# An antibody Fv against the helical face of a COX assembly protein

The binder covers a largely helical surface of COX assembly mitochondrial protein from *Triparma laevis*. A hydrophobic patch lies under its heavy chain, while a C-terminal helix rich in charged side chains runs past both chains.

Target: MSSAADRKDTGRDGRLNYSNQAEHALRKELSEIAKTACKENSVALGDCARKEGILVVFKCRKEKDALNSCLNVFTNEKAFEEYKQKRALELSQK

Starting design: VH: QVQLQESGPGLVEPSGTLSLTCAVSGGSIEGSYSWTWVRQTPGTGLEWIGEIQDSGSTKYNPSLKSRVTISVDKSKNQFSLKLSSVIAADTAAYYCARGLLFFNGFDYWGQGTLVTVSS VL: DIQMTQSPSSLSASVGDRVSITCRASQNVGSRLNWYQQKPGKAPKLLINAASYLRSGVPSRVSGSGSGTDFTLTISSLQSEDFATYYCQQDFYYPLTFGQGTKVEIK

This is the structural model for those sequences.
Amino acid sequence: MSSAADRKDTGRDGRLNYSNQAEHALRKELSEIAKTACKENSVALGDCARKEGILVVFKCRKEKDALNSCLNVFTNEKAFEEYKQKRALELSQK
Amino acid sequence: QVQLQESGPGLVEPSGTLSLTCAVSGGSIEGSYSWTWVRQTPGTGLEWIGEIQDSGSTKYNPSLKSRVTISVDKSKNQFSLKLSSVIAADTAAYYCARGLLFFNGFDYWGQGTLVTVSS
Amino acid sequence: DIQMTQSPSSLSASVGDRVSITCRASQNVGSRLNWYQQKPGKAPKLLINAASYLRSGVPSRVSGSGSGTDFTLTISSLQSEDFATYYCQQDFYYPLTFGQGTKVEIK
């Protein structure tokens, strides 16, 4: 079916090509989504930083690692490629 | 933390309109979320009804599209479902849920409310 | 619409058993696959998103694997609180679709 699922870029390995400007915009969108998804981890790090002050680097490593791990779930390269594909599907659905 | 709570009539007459509201507490309805309705019919089966996104854009299950309206009231921190022209097959447990915009699963759910379509 | 097919539909197991539930998508959904646990009278609870990312508070005996069309949820040593119904769900294509469920019962 010539559904909205794919653009007509046959023969590719399933990856879609965007301009550098478009890719930058999509990465920014994905980053904002990731920040939303990981808001609780961000708040936890902020609370720890407020409590520990200049010792944050040593005292808040668990909170920092938890936040970074959460963000990576949404922004790693596999996730970004899937995001690009999903956004392309939505644009092709008229 | 964030909590979702469905409310609305549990009994709807055939051909009437099912109307539910989901109240969000412990967090703002605004943000990069999709606000979603899912139903579960007696026996088994979860069915995604649709969602409203932060832009106001809606996506509906094509099986229900002509009968479904999802809307948000930001001032009340609520979103709602209307399903028109109901039939017996619409008898189900109805859940509201929060998703992340464009992907991920539903991380917060309401408790569910049973809606029965019967005369 | 993407059909999500779970196997088995039900299983009986004892505490301590290793159980695996499979989910097959009718089309490639990449890693956009979520797993839920549901107990009677309760809403589903998200266990895993993105095929393998374990949600906070979910015990490490629960794991997910797979990509594309074939996915597996594994509980390495079944506990009494794991008796429930499990659902997979894809979030790549609209409409979002769920598997029919797998009921895990005590033997």

All structures and outcomes here are computed, and none rests on a binding measurement.

H: and L: mark the binder's heavy and light chains, and unprefixed residues belong to the target. Numbering is sequential along each chain, not by an antibody scheme. Each trial is compared with the working design, the best so far, and its substitutions are kept only if predicted binding improves.

## The edges of the interface

In trial 1, the predicted effect of H:p.Tyr33Phe/H:p.Leu101Lys on binding is neutral. H:Phe33 rests against target Thr36 as the tyrosine does, so the hydroxyl seems dispensable. H:Lys101, like the leucine, only grazes Ile33, which may leave its charge exposed to water.

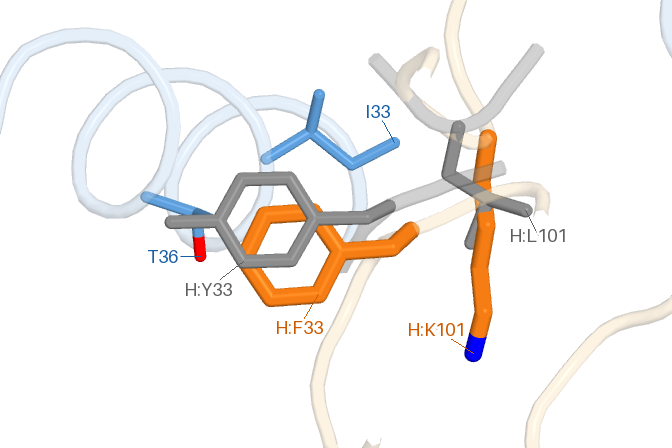
H:p.Tyr33Phe/H:p.Leu101Lys beside target Ile33 and Thr36, with old side chains gray, new ones orange and target residues blue. Only one of the repeated predictions is pictured each time, with dashes for its possible hydrogen bonds; the text goes by what most predictions agree on, which may be fewer bonds.

Trial 2 brings in H:p.Leu101Ile/L:p.Tyr93His, and this variant is predicted to bind worse. H:Ile101 still just brushes Ile33, while L:His93 keeps the tyrosine's packing on Leu89 and adds a hydrogen bond to Gln93. These contacts do not explain the decline.

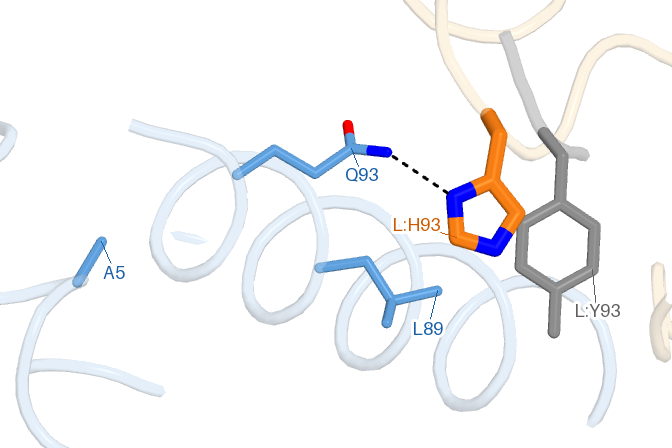
L:p.Tyr93His with target Ala5, Leu89 and Gln93.

In trial 3, H:p.Tyr33Arg/L:p.Tyr53Phe leaves the modelled binder about as sticky as before. H:Arg33 still packs on Thr36 and also hydrogen-bonds to its backbone, and L:Phe53 retains the contact with Val73. Glu40 trades a hydrogen bond from H:Tyr108 for a salt bridge with H:Arg98, perhaps an even exchange.

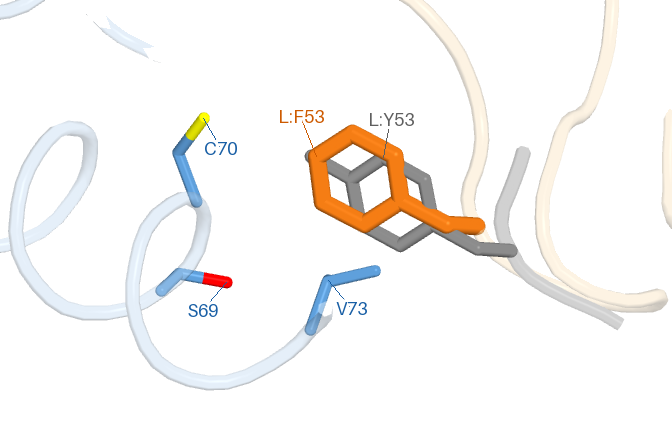
L:p.Tyr53Phe with target Ser69, Cys70 and Val73.

## CDR-H3 and the surrounding loops

In trial 4, H:p.Phe103Leu makes for an essentially unchanged binder in the prediction. The phenylalanine touches Leu30, Phe74 and Tyr83, whereas leucine meets Ile33 and Tyr83. H:Phe102 loses its packing on Glu90 and L:Arg32 its salt bridge to Glu82, yet the hydrophobic patch apparently accepts the smaller nonpolar group.

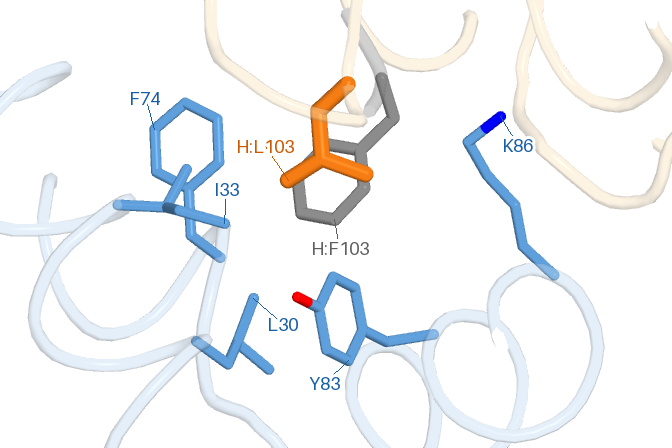
H:p.Phe103Leu among target Leu30, Ile33, Phe74, Tyr83 and Lys86.

In trial 5, H:p.Asn104Ser/L:p.Tyr93Leu is predicted to strongly disfavor complex formation. Neither residue at H:104 touches the target consistently, and L:Leu93 still packs on Leu89. The losses lie elsewhere: the backbone hydrogen bonds from H:Phe102 and L:Asp91 to Lys86, and H:Phe102's packing on Glu90. Either substitution may disturb the loops around that lysine.

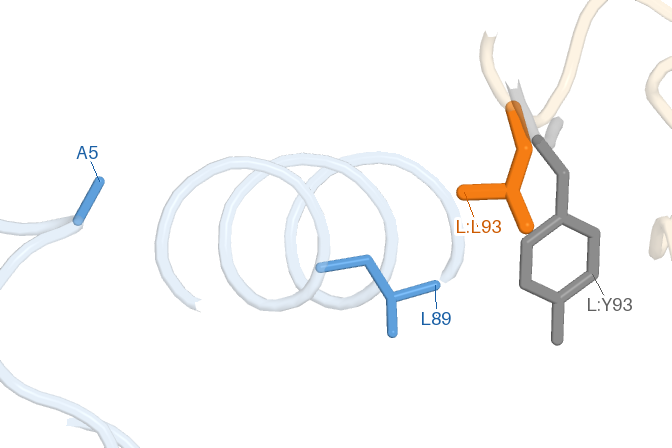
L:p.Tyr93Leu with target Ala5 and Leu89.

With H:p.Leu100Phe/L:p.Phe92Thr in trial 6, predicted binding is impaired. H:Phe100 keeps Thr36 and Ala37 but gives up the leucine's contacts with Ile33 and Phe74. L:Thr92 merely grazes Lys86, where the phenylalanine covers Glu82, Gln85, Lys86 and Leu89. Thinner packing at either site could be responsible.

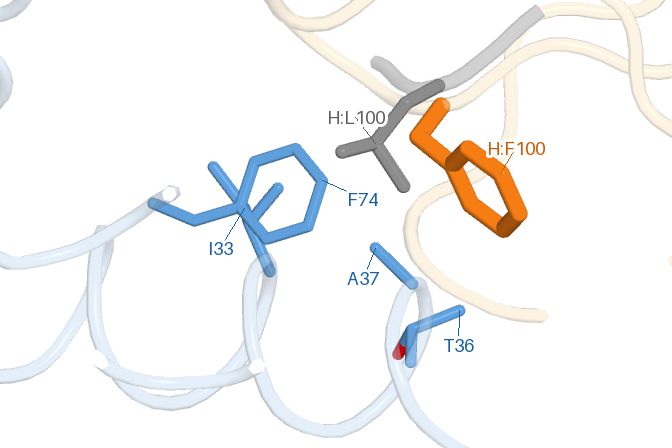
H:p.Leu100Phe with target Ile33, Thr36, Ala37 and Phe74.

In trial 7, the computed effect of H:p.Leu100Ile/L:p.Tyr53Ile is neutral. H:Ile100 holds only Ala37, L:Ile53 nearly lets go of Val73, and H:Tyr108 loses its bond to Glu40. H:Ser32 gains a backbone hydrogen bond to Thr36, but the contacts hardly explain why so much loss is tolerated.

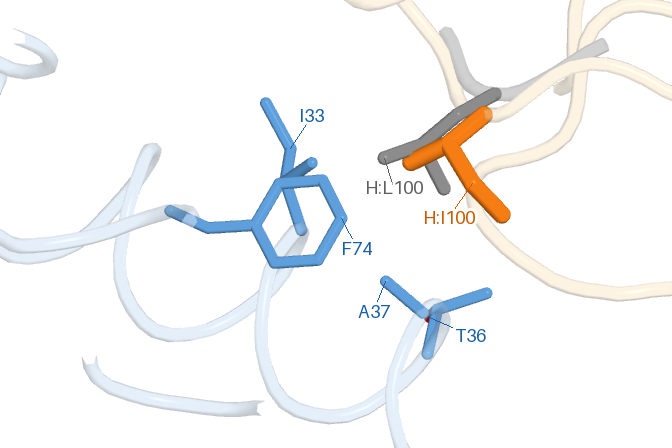
H:p.Leu100Ile with target Ile33, Thr36, Ala37 and Phe74.

The trial 8 variant, H:p.Ser32Tyr/H:p.Phe102Tyr, is predicted to bind better and becomes the working design. H:Tyr32 adds Glu32 to the serine's contacts with Ile33 and Thr36. H:Tyr102 keeps Tyr83, Arg87 and Glu90, and packs against Lys86 in place of a backbone hydrogen bond. Tyrosine plausibly suits both sites, since its ring can cover aliphatic stretches of charged side chains while its hydroxyl tolerates polar surroundings. The two contributions cannot be separated.

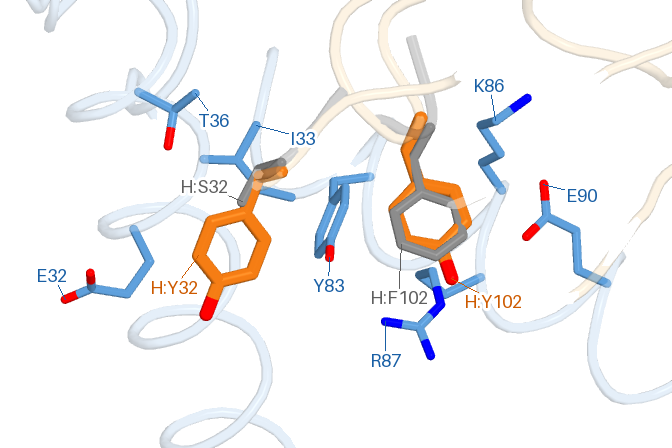
H:p.Ser32Tyr/H:p.Phe102Tyr with target Glu32, Ile33, Thr36, Tyr83, Lys86, Arg87 and Glu90.

In trial 9, H:p.Leu101Ile/L:p.Ser31Asn renders the modelled binder less sticky. L:Asn31 keeps the backbone hydrogen bond to Glu82 but loses the serine's second bond. H:Lys59 gains a salt bridge to Glu90, and H:Tyr102 bonds to Lys86 and Glu90. H:Ile101 again scarcely reaches Ile33, but it appears in two weaker variants, so its branching may strain the loop.

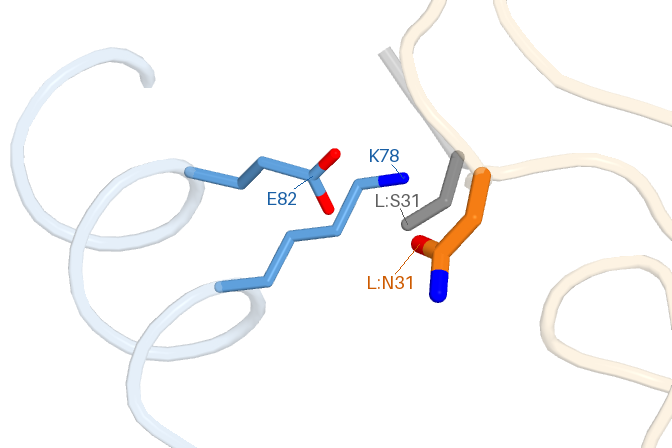
L:p.Ser31Asn with target Lys78 and Glu82.

In trial 10, H:p.Tyr33Pro/L:p.Tyr93Ala makes for a far worse predicted binder. No reliable pose emerges, so the fate of the contacts with Thr36 and Leu89 is unknown. Proline could distort CDR-H1, and alanine removes a ring from CDR-L3.

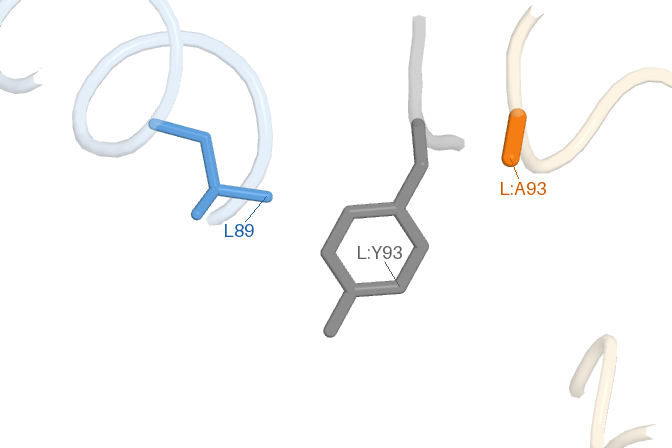
L:p.Tyr93Ala with target Leu89.

## Along the C-terminal helix

In trial 11, H:p.Lys59Asn is predicted to favor complex formation and joins the working design. The lysine has no stable target contact, whereas asparagine packs on Glu90 and hydrogen-bonds to it. H:Gln53 also bonds to Glu90 and H:Ser57 to Lys94, although H:Glu51 comes close to Glu90's like charge. The short, neutral amide seems to let CDR-H2 settle against the helix end.

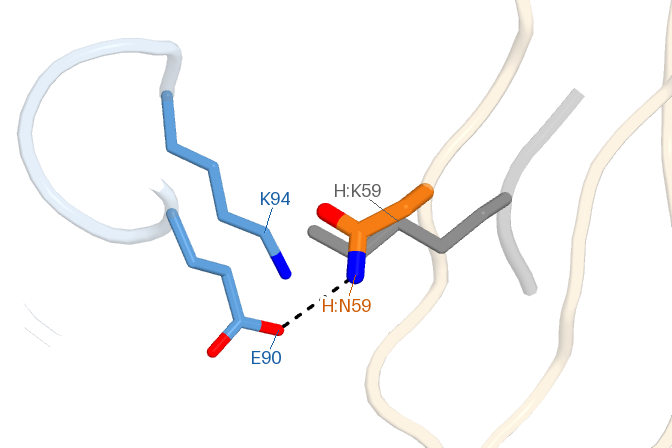
H:p.Lys59Asn with target Glu90 and Lys94.

With H:p.Gly105Met/L:p.Phe92Leu in trial 12, predicted binding is improved, and both are carried forward. Glycine offers no lasting contact, while H:Met105 reaches Phe74 with a flexible, nonpolar chain that probably extends the hydrophobic packing. L:Leu92 keeps Glu82 and Gln85 but releases Leu89. L:Tyr93 gains a hydrogen bond to Gln85, and L:Arg32 nears the like-charged Lys86. Neither substitution is tested alone.

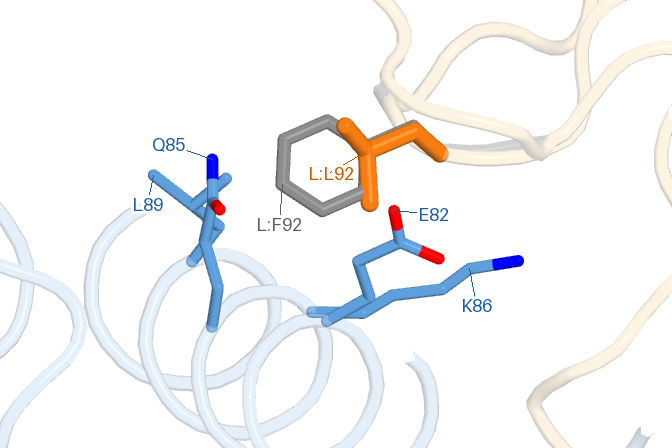
L:p.Phe92Leu with target Glu82, Gln85, Lys86 and Leu89.

In trial 13, the effect of L:p.Arg32Asn/L:p.Tyr93Gln is a reduction in predicted binding. L:Asn32 replaces the like-charge encounter with Lys86 by a hydrogen bond, and L:Asp91 forms a salt bridge there. However, the arginine's packing and salt bridge with Glu82 disappear, and L:Gln93 loses the Gln85 bond and only skims Leu89. H:Gln53 and H:Asn59 also release Glu90. Together these losses seem to outweigh the gains.

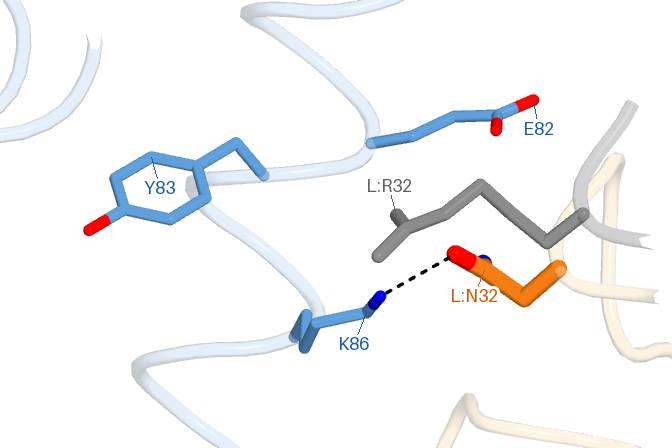
L:p.Arg32Asn with target Glu82, Tyr83 and Lys86.

The trial 14 variant, L:p.Gly30Ala/L:p.Leu92Tyr, is expected to bind worse. L:Ala30 packs on Glu82, which glycine only brushes. L:Tyr92 leaves Glu82, hydrogen-bonds to Gln85 and covers Lys86 and Leu89. Despite this local gain, H:Gln53 and H:Asn59 lose their bonds to Glu90, suggesting that a light-chain change can unseat CDR-H2.

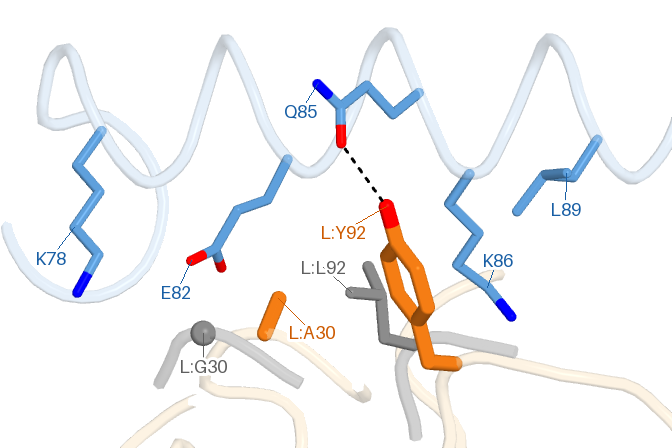
L:p.Gly30Ala/L:p.Leu92Tyr with target Lys78, Glu82, Gln85, Lys86 and Leu89.

## CDR-H1 and the flanks of the site

In trial 15, H:p.Tyr32Ile/H:p.Leu100Ile leaves the binder less sticky in the model. H:Ile32 keeps Glu32 and Ile33 but loses Thr36, H:Ile100 again retains only Ala37, and the CDR-H2 bonds to Glu90 vanish. Because H:Ile100 is tolerated in trial 7, suspicion falls on losing H:Tyr32, though the background differs.

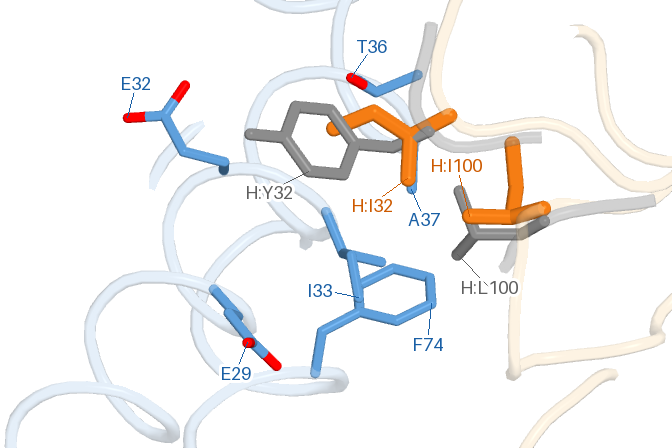
H:p.Tyr32Ile/H:p.Leu100Ile with target Glu29, Glu32, Ile33, Thr36, Ala37 and Phe74.

In trial 16, H:p.Ser57Phe/L:p.Arg32Asp is predicted to weigh heavily against complex formation. H:Phe57 packs on Lys94 in place of the serine's hydrogen bond. L:Asp32 and L:Asp91 both form salt bridges to Lys86, but L:Asp32 now sets a negative charge beside Glu82, the arginine's partner. That repulsion may contribute, as may the lost bonds from H:Asn59 and H:Tyr102 to Glu90.

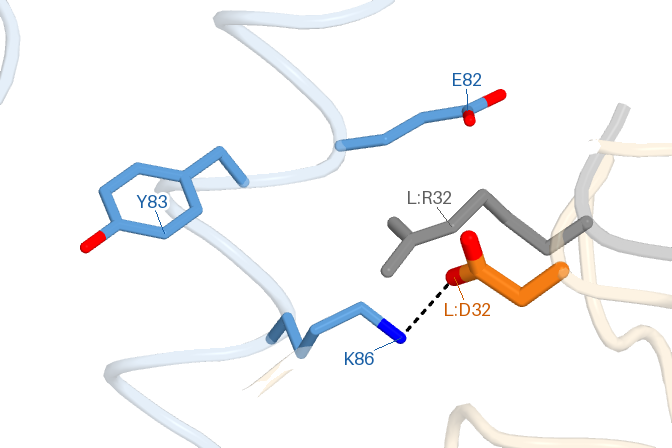
L:p.Arg32Asp with target Glu82, Tyr83 and Lys86.

With H:p.Tyr33Phe/L:p.Leu96Ile in trial 17, predicted binding is preserved. H:Phe33 again rests on Thr36, and L:Ile96 is as marginal to Lys86 as the leucine. H:Tyr102 loses its hydrogen bond to Glu90 without evident cost.

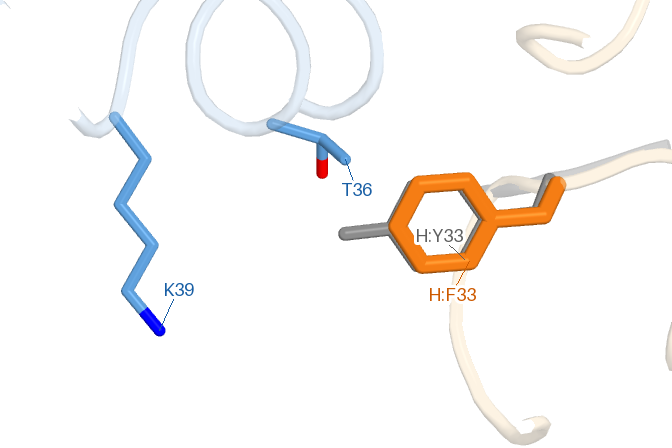
H:p.Tyr33Phe with target Thr36 and Lys39.

## The whole interface

The best design is that of trial 12, carrying H:p.Ser32Tyr/H:p.Lys59Asn/H:p.Phe102Tyr/H:p.Gly105Met/L:p.Phe92Leu. It is predicted to bind far better than the starting design, with a confidently modelled interface.

Final design: VH: QVQLQESGPGLVEPSGTLSLTCAVSGGSIEGYYSWTWVRQTPGTGLEWIGEIQDSGSTNYNPSLKSRVTISVDKSKNQFSLKLSSVIAADTAAYYCARGLLYFNMFDYWGQGTLVTVSS VL: DIQMTQSPSSLSASVGDRVSITCRASQNVGSRLNWYQQKPGKAPKLLINAASYLRSGVPSRVSGSGSGTDFTLTISSLQSEDFATYYCQQDLYYPLTFGQGTKVEIK

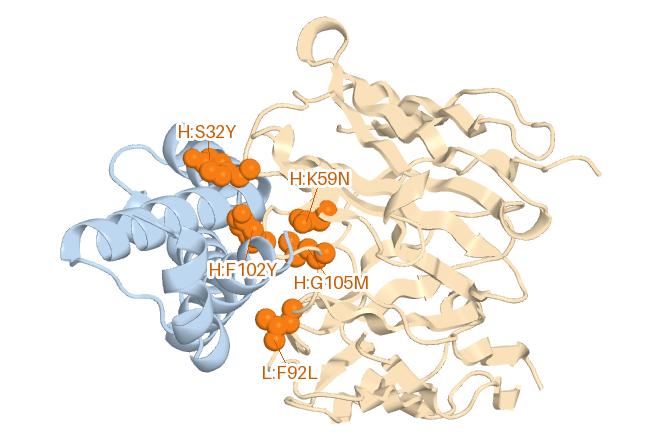
The final complex, with the target pale blue, the binder pale orange and side chains that differ from the start as orange spheres.

On the target's hydrophobic patch of Leu30, Ile33, Ala37, Phe74 and Tyr83, the predictions favor nonpolar side chains: leucine at H:100, phenylalanine or leucine at H:103, and methionine at H:105. They favor tyrosines where packing meets charge, at H:32 beside Glu32 and at H:102 between Lys86, Arg87 and Glu90. H:33 and L:53 appear more forgiving.

Along the C-terminal helix, they favor neutral hydrogen-bond donors for Glu90, with H:Asn59 the one gain traced to a single substitution. Glu82 is served by L:Ser31 and L:Arg32, with L:Leu92 packing alongside, and Gln85 and Leu89 by L:Tyr93.

The predictions argue against replacing L:Tyr93 or L:Arg32, especially with an acid facing Glu82, and against isoleucine at H:101 or proline at H:33, though all these come from paired substitutions. They also discourage accepting a new local contact at the cost of the CDR-H2 bonds to Glu90.